A leucine flanked by charged side chains marks the helical site on this target, a HEPN domain-containing protein from Gammaproteobacteria.

Target sequence: MSNASQASVTNQKLDAARRFLQQSQQCEEAWLLAGLEGASLFHLRSALNGLLQEVKTAYSLKSELDILKLQHAAKEEGVVVPTLSELSDLALQPHSWLNQLEQAFLAQLECHYTSFSSMSSDNIIGKGSDAGASVGLYLSKLVELVLRFREESSEY

Starting design, a 90-residue minibinder: SKVAKKLEKHLVEMQDVASLAPFGDNAKQRKMILKLIKKGEKKSDKFIKKMKKEAKSKEDKKLVKKVEKRAEKAFKDGKKELKRLKKESQ

That leucine is target Leu147, covered at the start by binder Leu20, Met32, Ile33 and Leu36. The binder's first helix also runs past target Asn11 and Arg18, while its second sets lysines against target Glu144 and Glu151. All structures and binding changes here come from a model's assessment of each variant's interface, with nothing measured. Each variant is built on the baseline, the best design so far, and its edits carry forward only if it becomes the new baseline.

The first variant, V12E/F23L, edits helix 1, where Val12 grazes target Ser5 and Ser8 and Phe23 rests on target Leu14, Asp15, Arg18 and Val143. It comes out level with the baseline in the prediction. Leu23 keeps the ring's partners except Asp15, and Glu12 stays peripheral, which suggests that a smaller hydrophobic side chain suffices at position 23.

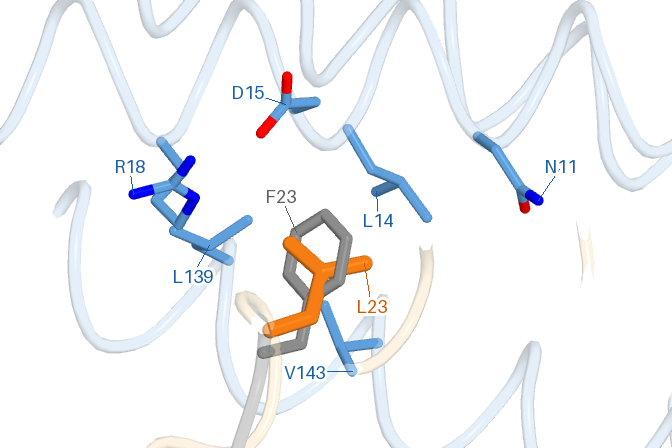
F23L near target Leu14, Asp15, Arg18 and Val143, with the old side chain gray, the new one orange and target residues blue. Only one of the repeated predictions is pictured each time, with dashes for its possible hydrogen bonds; the text follows the consensus of the predictions, so the two can differ.

L20K/K35R replaces a helix 1 leucine lying on target Leu147 and a helix 2 lysine paired with target Glu151. The prediction puts it far behind. No reliable bound arrangement emerges, so new contacts cannot be read, but Lys20 may bring a positive charge too near target Arg150.

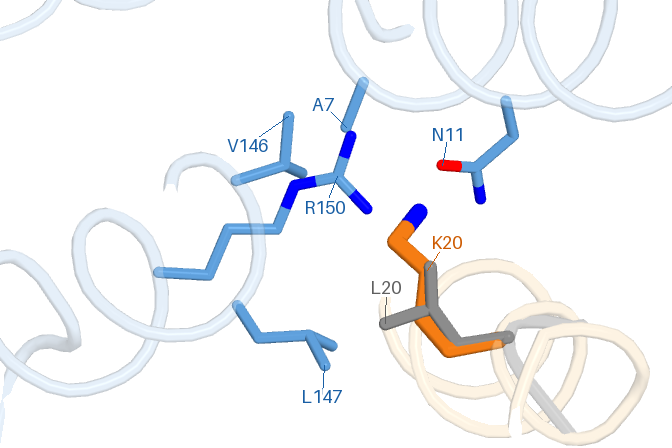
L20K overlaid on the baseline pose, near target Leu147 and Arg150.

L20K/K28Y repeats the edit over target Leu147 and also replaces Lys28, which forms a salt bridge from helix 2 to target Glu144. This too falls far behind, and the model cannot place it with confidence. The shared Lys20 is the natural suspect, though neither variant tests it alone.

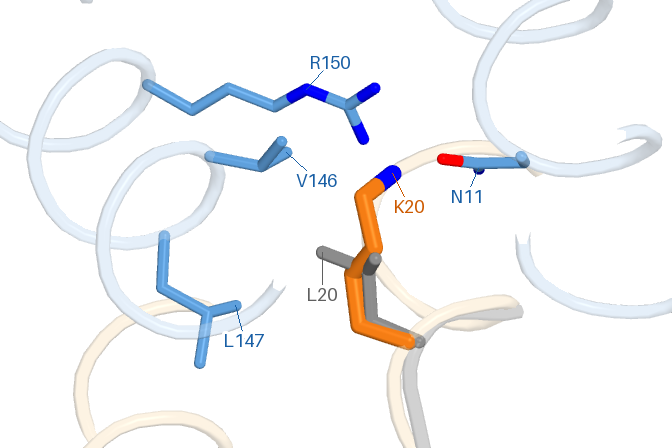
L20K laid onto the baseline pose, beside target Asn11, Val146, Leu147 and Arg150.

In Q29L/L36R, both edits lie on helix 2: Gln29 hydrogen-bonds to target Ser140, and Leu36 sits against target Leu147 and Glu151. The variant comes out far ahead in the prediction and becomes the baseline. Leu29 lies against target Ser140 and Glu144. Arg36 runs along target Arg150, hydrogen-bonds to its backbone and forms a salt bridge with target Glu151. A long side chain with a charged tip plausibly suits this polar rim better than leucine, although either edit could supply the gain.

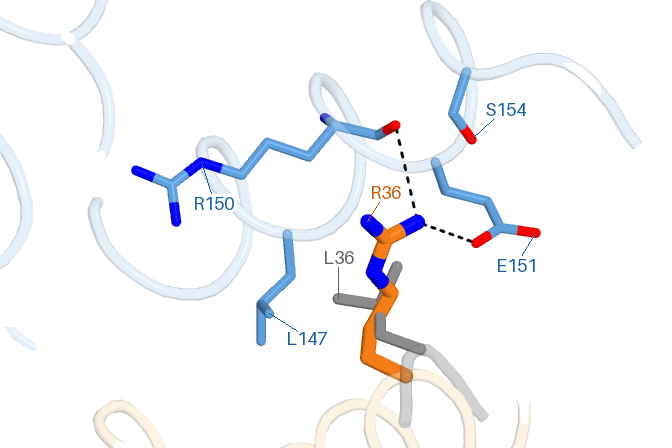
L36R with target Leu147, Arg150, Glu151 and Ser154.

P22Q/K35Y changes Pro22, which leans on target Arg18 from late in helix 1, and Lys35, now only brushing target Glu151. It lands far behind the baseline. Gln22 and Tyr35 each hydrogen-bond to those respective partners, but binder Asp16, Ser19 and Leu20 lose their hold on target Asn11. The new bonds may come at the cost of how helix 1 is seated.

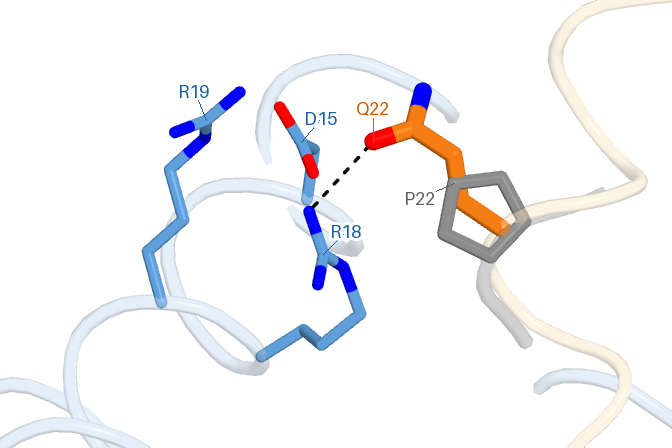
P22Q beside target Asp15, Arg18 and Arg19.

V12T/L20E/F23L works along helix 1. In the baseline, Val12 touches target Asn3, Leu20 touches target Asn11 and Leu147, and Phe23 meets target Leu14, Arg18, Leu139 and Val143. The prediction places the variant ahead, and all three edits enter the baseline. Glu20 still covers target Leu147 and adds a salt bridge to target Arg150, while Leu23 fits against target Leu14, Asp15 and Val143. Nearby, binder Pro22 gains a backbone hydrogen bond to target Arg18, and in the binder's loop Asp25 reaches that arginine and Asn26 bonds to target Ser140. Charge pairing at position 20 is a likely contributor, consistent with the lysine variants, but it is not isolated.

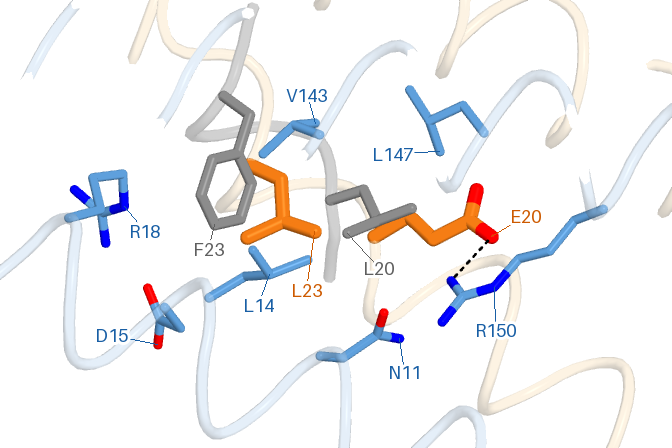
F23L and L20E among target Leu14, Asp15, Val143, Leu147 and Arg150.

E8Y/S19M alters Glu8, a helix 1 residue with no lasting target contact, and Ser19, which hydrogen-bonds to target Asn11. This variant comes out behind. Tyr8 remains off the interface and Met19 only skims the asparagine, so trading a small hydrogen-bonding group for nonpolar bulk is the likelier cause.

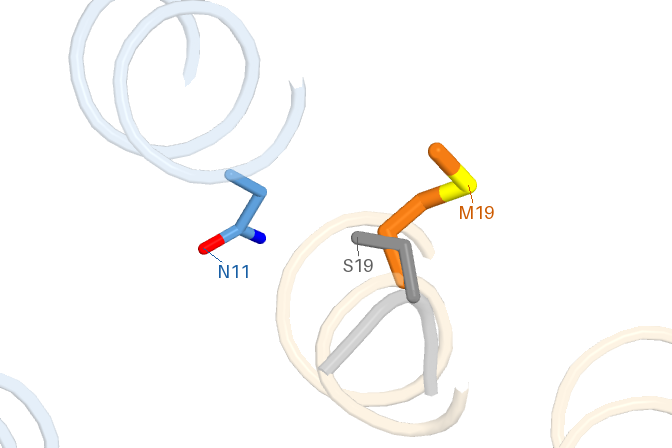
S19M next to target Asn11.

D25E/N26T edits the loop between the two binding helices, where Asp25 rests on target Arg18 and Asn26 bonds to target Ser140. The prediction is essentially unchanged. Glu25 keeps the arginine contact while Thr26 loses the hydrogen bond, which therefore looks dispensable.

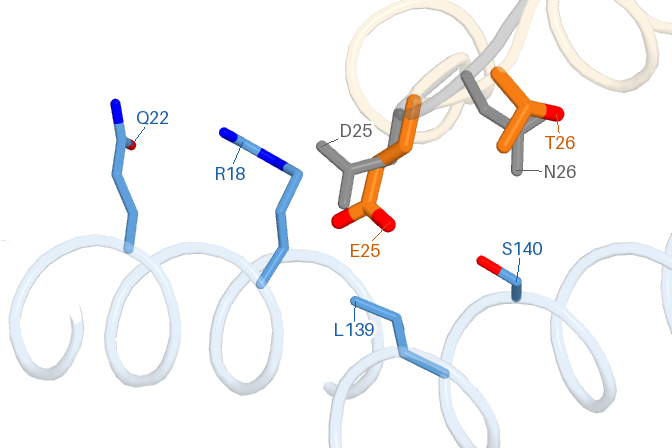
D25E and N26T with target Arg18, Gln22, Leu139 and Ser140.

D16Q/K28H replaces Lys28, the salt-bridge partner of target Glu144, and Asp16 on helix 1, which bonds to target Ser5, touches Ala7 and has a backbone hydrogen bond with Asn11. It ends up about even with the baseline. Gln16 retains the backbone bond and lies on target Ala7 and Ser8, His28 rests on target Glu144, and binder Thr12 and Glu13 pick up target Ala4. Added packing may offset the lost polar contacts.

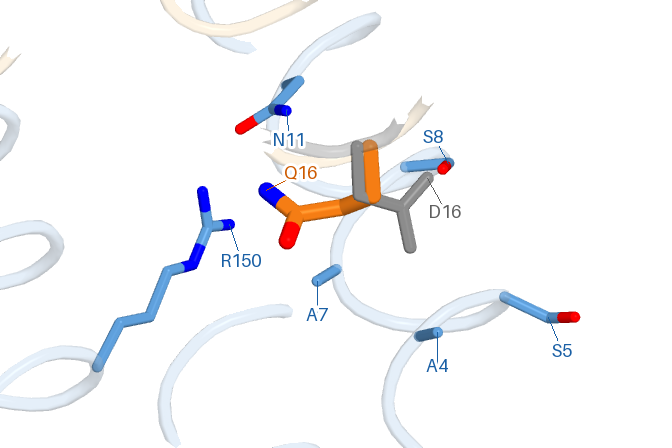
D16Q near target Ala4, Ser5, Ala7, Ser8 and Asn11.

K28M/R36I puts hydrophobic residues in place of Lys28, paired with target Glu144, and Arg36, which lies across target Leu147 and Arg150 and pairs with Glu151. The variant drops far behind in the prediction, with no dependable placement on the target. Since the Lys28 salt bridge was expendable in D16Q/K28H, losing Arg36 seems the larger problem, though removing both charges may matter.

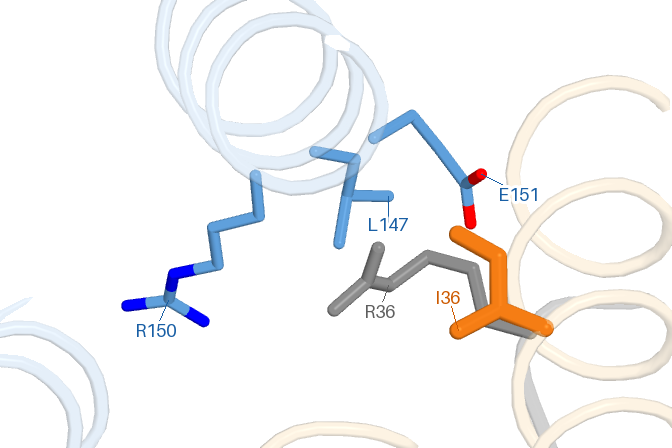
R36I superimposed on the baseline pose, with target Leu147, Arg150 and Glu151.

E8Q/L23Y combines an edit at the noncontacting Glu8 with one at Leu23, which nestles against target Leu14, Asp15 and Val143. It comes out far behind. Gln8 stays clear of the target, and Tyr23 hydrogen-bonds to the backbone of target Leu14 and Asp15, but binder Pro22 and Asp25 lose their links to target Arg18. The larger ring probably disturbs the fit around that arginine.

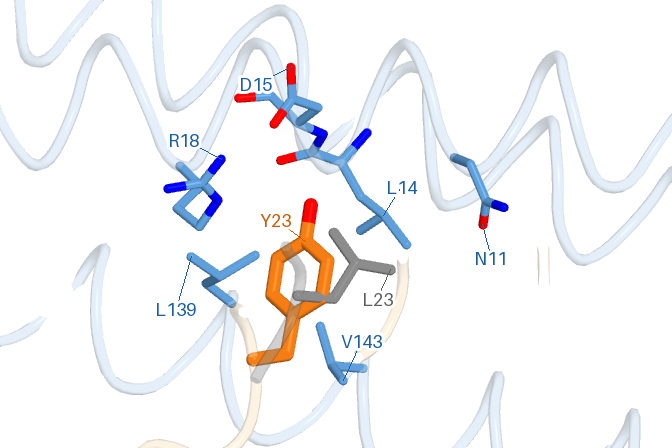
L23Y among target Leu14, Asp15, Arg18 and Val143.

P22H/K39H exchanges Pro22, with its backbone bond to target Arg18, and Lys39, which forms a salt bridge from helix 2 to target Glu151. In the prediction it trails the baseline. His22 preserves the backbone bond, whereas His39 offers the glutamate only a hydrogen bond. Histidine is mostly neutral, so weaker charge pairing is a reasonable explanation.

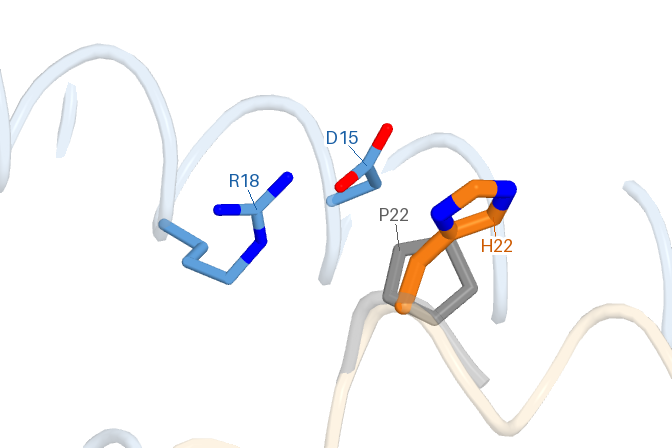
P22H beside target Asp15 and Arg18.

D16H/I33L/K43R spans both helices: Asp16 contacts target Ser5, Ala7 and Asn11, Ile33 presses on target Leu147, and Lys43 just reaches target Tyr156. The result is far behind, and the model finds no trustworthy binding mode. A ring at position 16 or altered branching at 33 could spoil the fit, but there are no contacts to decide between the edits.

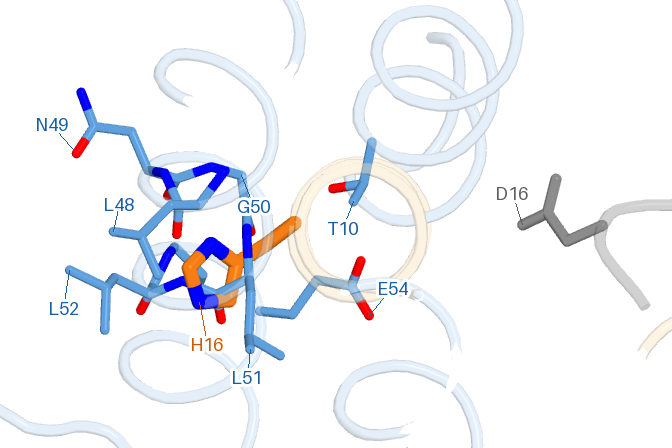
D16H laid onto the baseline pose, with target Thr10 and Leu48 through Glu54 drawn.

D25V/N26I returns to the loop, replacing the aspartate on target Arg18 and the asparagine bonded to target Ser140. The prediction leaves it far behind, without a well-defined complex. Both new residues are hydrophobic and branch next to the backbone, which together may disfavor the turn. Branching at 26 alone is an unlikely explanation, since threonine was tolerated there.

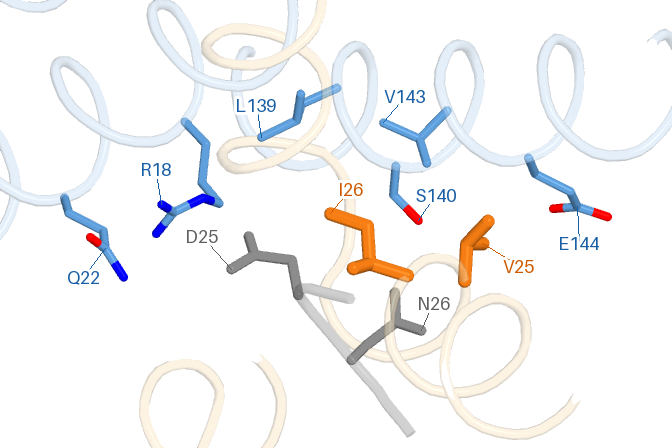
D25V and N26I overlaid on the baseline pose, near target Arg18, Leu139 and Ser140.

E20L/L23F/R36L restores three starting residues, removing the Glu20 salt bridge to target Arg150, the leucine against target Leu14, Asp15 and Val143, and the Arg36 salt bridge to target Glu151. It comes out far behind in the prediction. Leu20 and Leu36 both cover target Leu147 but cannot pair with the charges beside it. Phe23 touches target Arg18 while binder Pro22 and Asp25 lose their links to it, as happened with tyrosine. Hydrophobic coverage apparently does not make up for these combined losses.

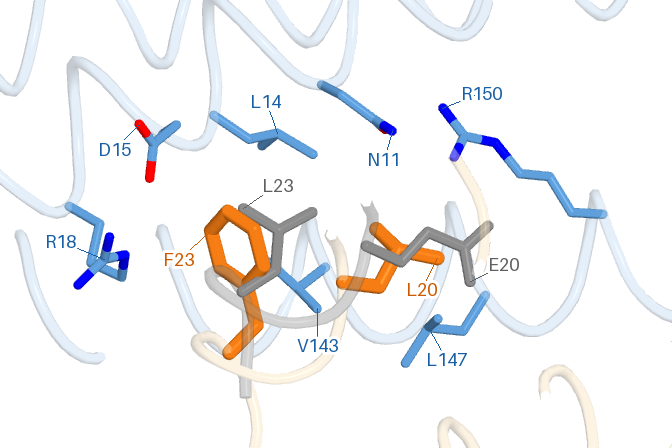
L23F and E20L with target Leu14, Arg18, Val143, Leu147 and Arg150.

S19G/P22S/D25L changes the serine bonded to target Asn11 along with the proline and aspartate that meet target Arg18. Variant and baseline finish roughly level. Gly19 gives up its hydrogen bond, while Ser22 keeps the backbone bond and adds a bond to target Asp15. Leu25 spreads over target Arg18, Leu139 and Ser140, and binder Asn26 loses its bond to that serine. Gains and losses may cancel, and position 25 evidently can accept a hydrophobic residue.

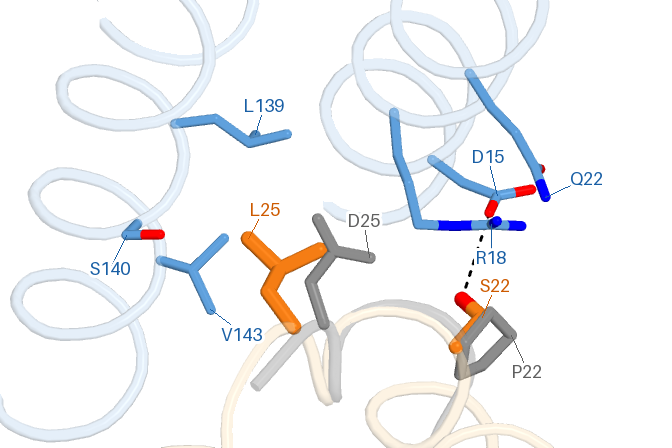
D25L and P22S near target Asp15, Arg18, Leu139 and Ser140.

S19G/P22A again removes the hydroxyl that bonds to target Asn11, this time with alanine replacing the proline by target Arg18. It comes out neither ahead nor behind. Ala22 holds the backbone bond and touches target Asp15, and Gly19 hardly reaches the asparagine. The Ser19 hydrogen bond thus seems optional, pointing to bulk as the more probable trouble with methionine.

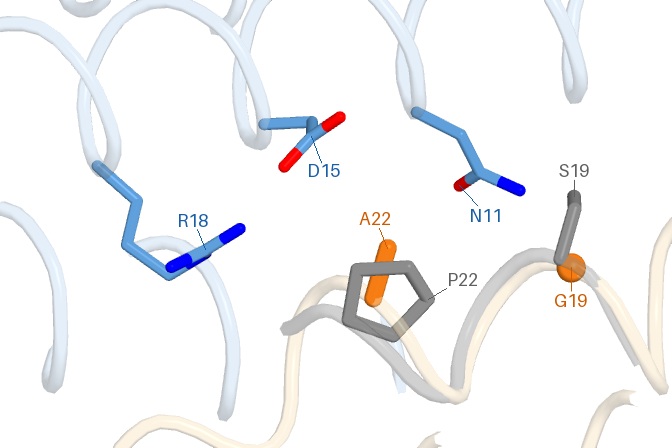
P22A and S19G beside target Asn11, Asp15 and Arg18.

E13M/L29M introduces methionine at Glu13, which has no consistent target contact from helix 1, and at Leu29, now lying on target Val143 and Glu144. The prediction puts it behind the baseline. Met13 reaches target Glu155 and Tyr156, and Met29 keeps the leucine's partners, so the contacts do not explain the decline.

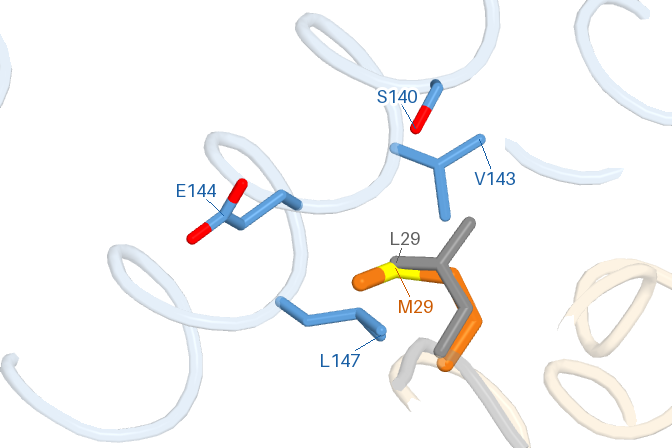
L29M with target Ser140, Val143, Glu144 and Leu147.

The best design overall is V12T/L20E/F23L/Q29L/L36R, which comes out far ahead of the start in the prediction and has a confidently modelled interface.

Final sequence: SKVAKKLEKHLTEMQDVASEAPLGDNAKLRKMILKRIKKGEKKSDKFIKKMKKEAKSKEDKKLVKKVEKRAEKAFKDGKKELKRLKKESQ

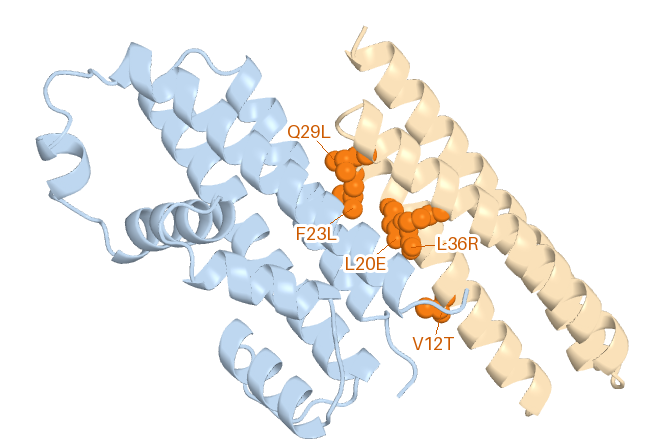
The final complex, with the target pale blue, the binder pale orange and side chains that differ from the start as orange spheres.

The predictions favor a binder that covers the target's hydrophobic patch and matches the charges around it. Binder Met32 and Ile33 cover target Leu147, while Leu23 and Leu29 extend the packing over target Leu14 and Val143. At the rim, the preferred combination is glutamate at binder position 20 facing target Arg150, with arginine at 36 and lysine at 39 facing target Glu151. These preferences are inferred from grouped edits, so they are best kept together.

Along helix 1, the predictions favor aspartate or glutamine at 16, a small residue at 19, and leucine at 23, which appears to leave target Arg18 available for the backbone bond at 22. There is some freedom in the binder, with serine or alanine tolerated at 22, glutamate or leucine at 25, threonine at 26 and histidine at 28. The choices to avoid are lysine at 20, a hydrophobic replacement for Arg36, bulk at 19, tyrosine at 23, and valine and isoleucine together in the loop, as well as the combinations P22Q/K35Y, D16H/I33L/K43R and E13M/L29M. New hydrogen bonds bring no predicted benefit here when the existing contacts around target Asn11 or Arg18 are lost along the way.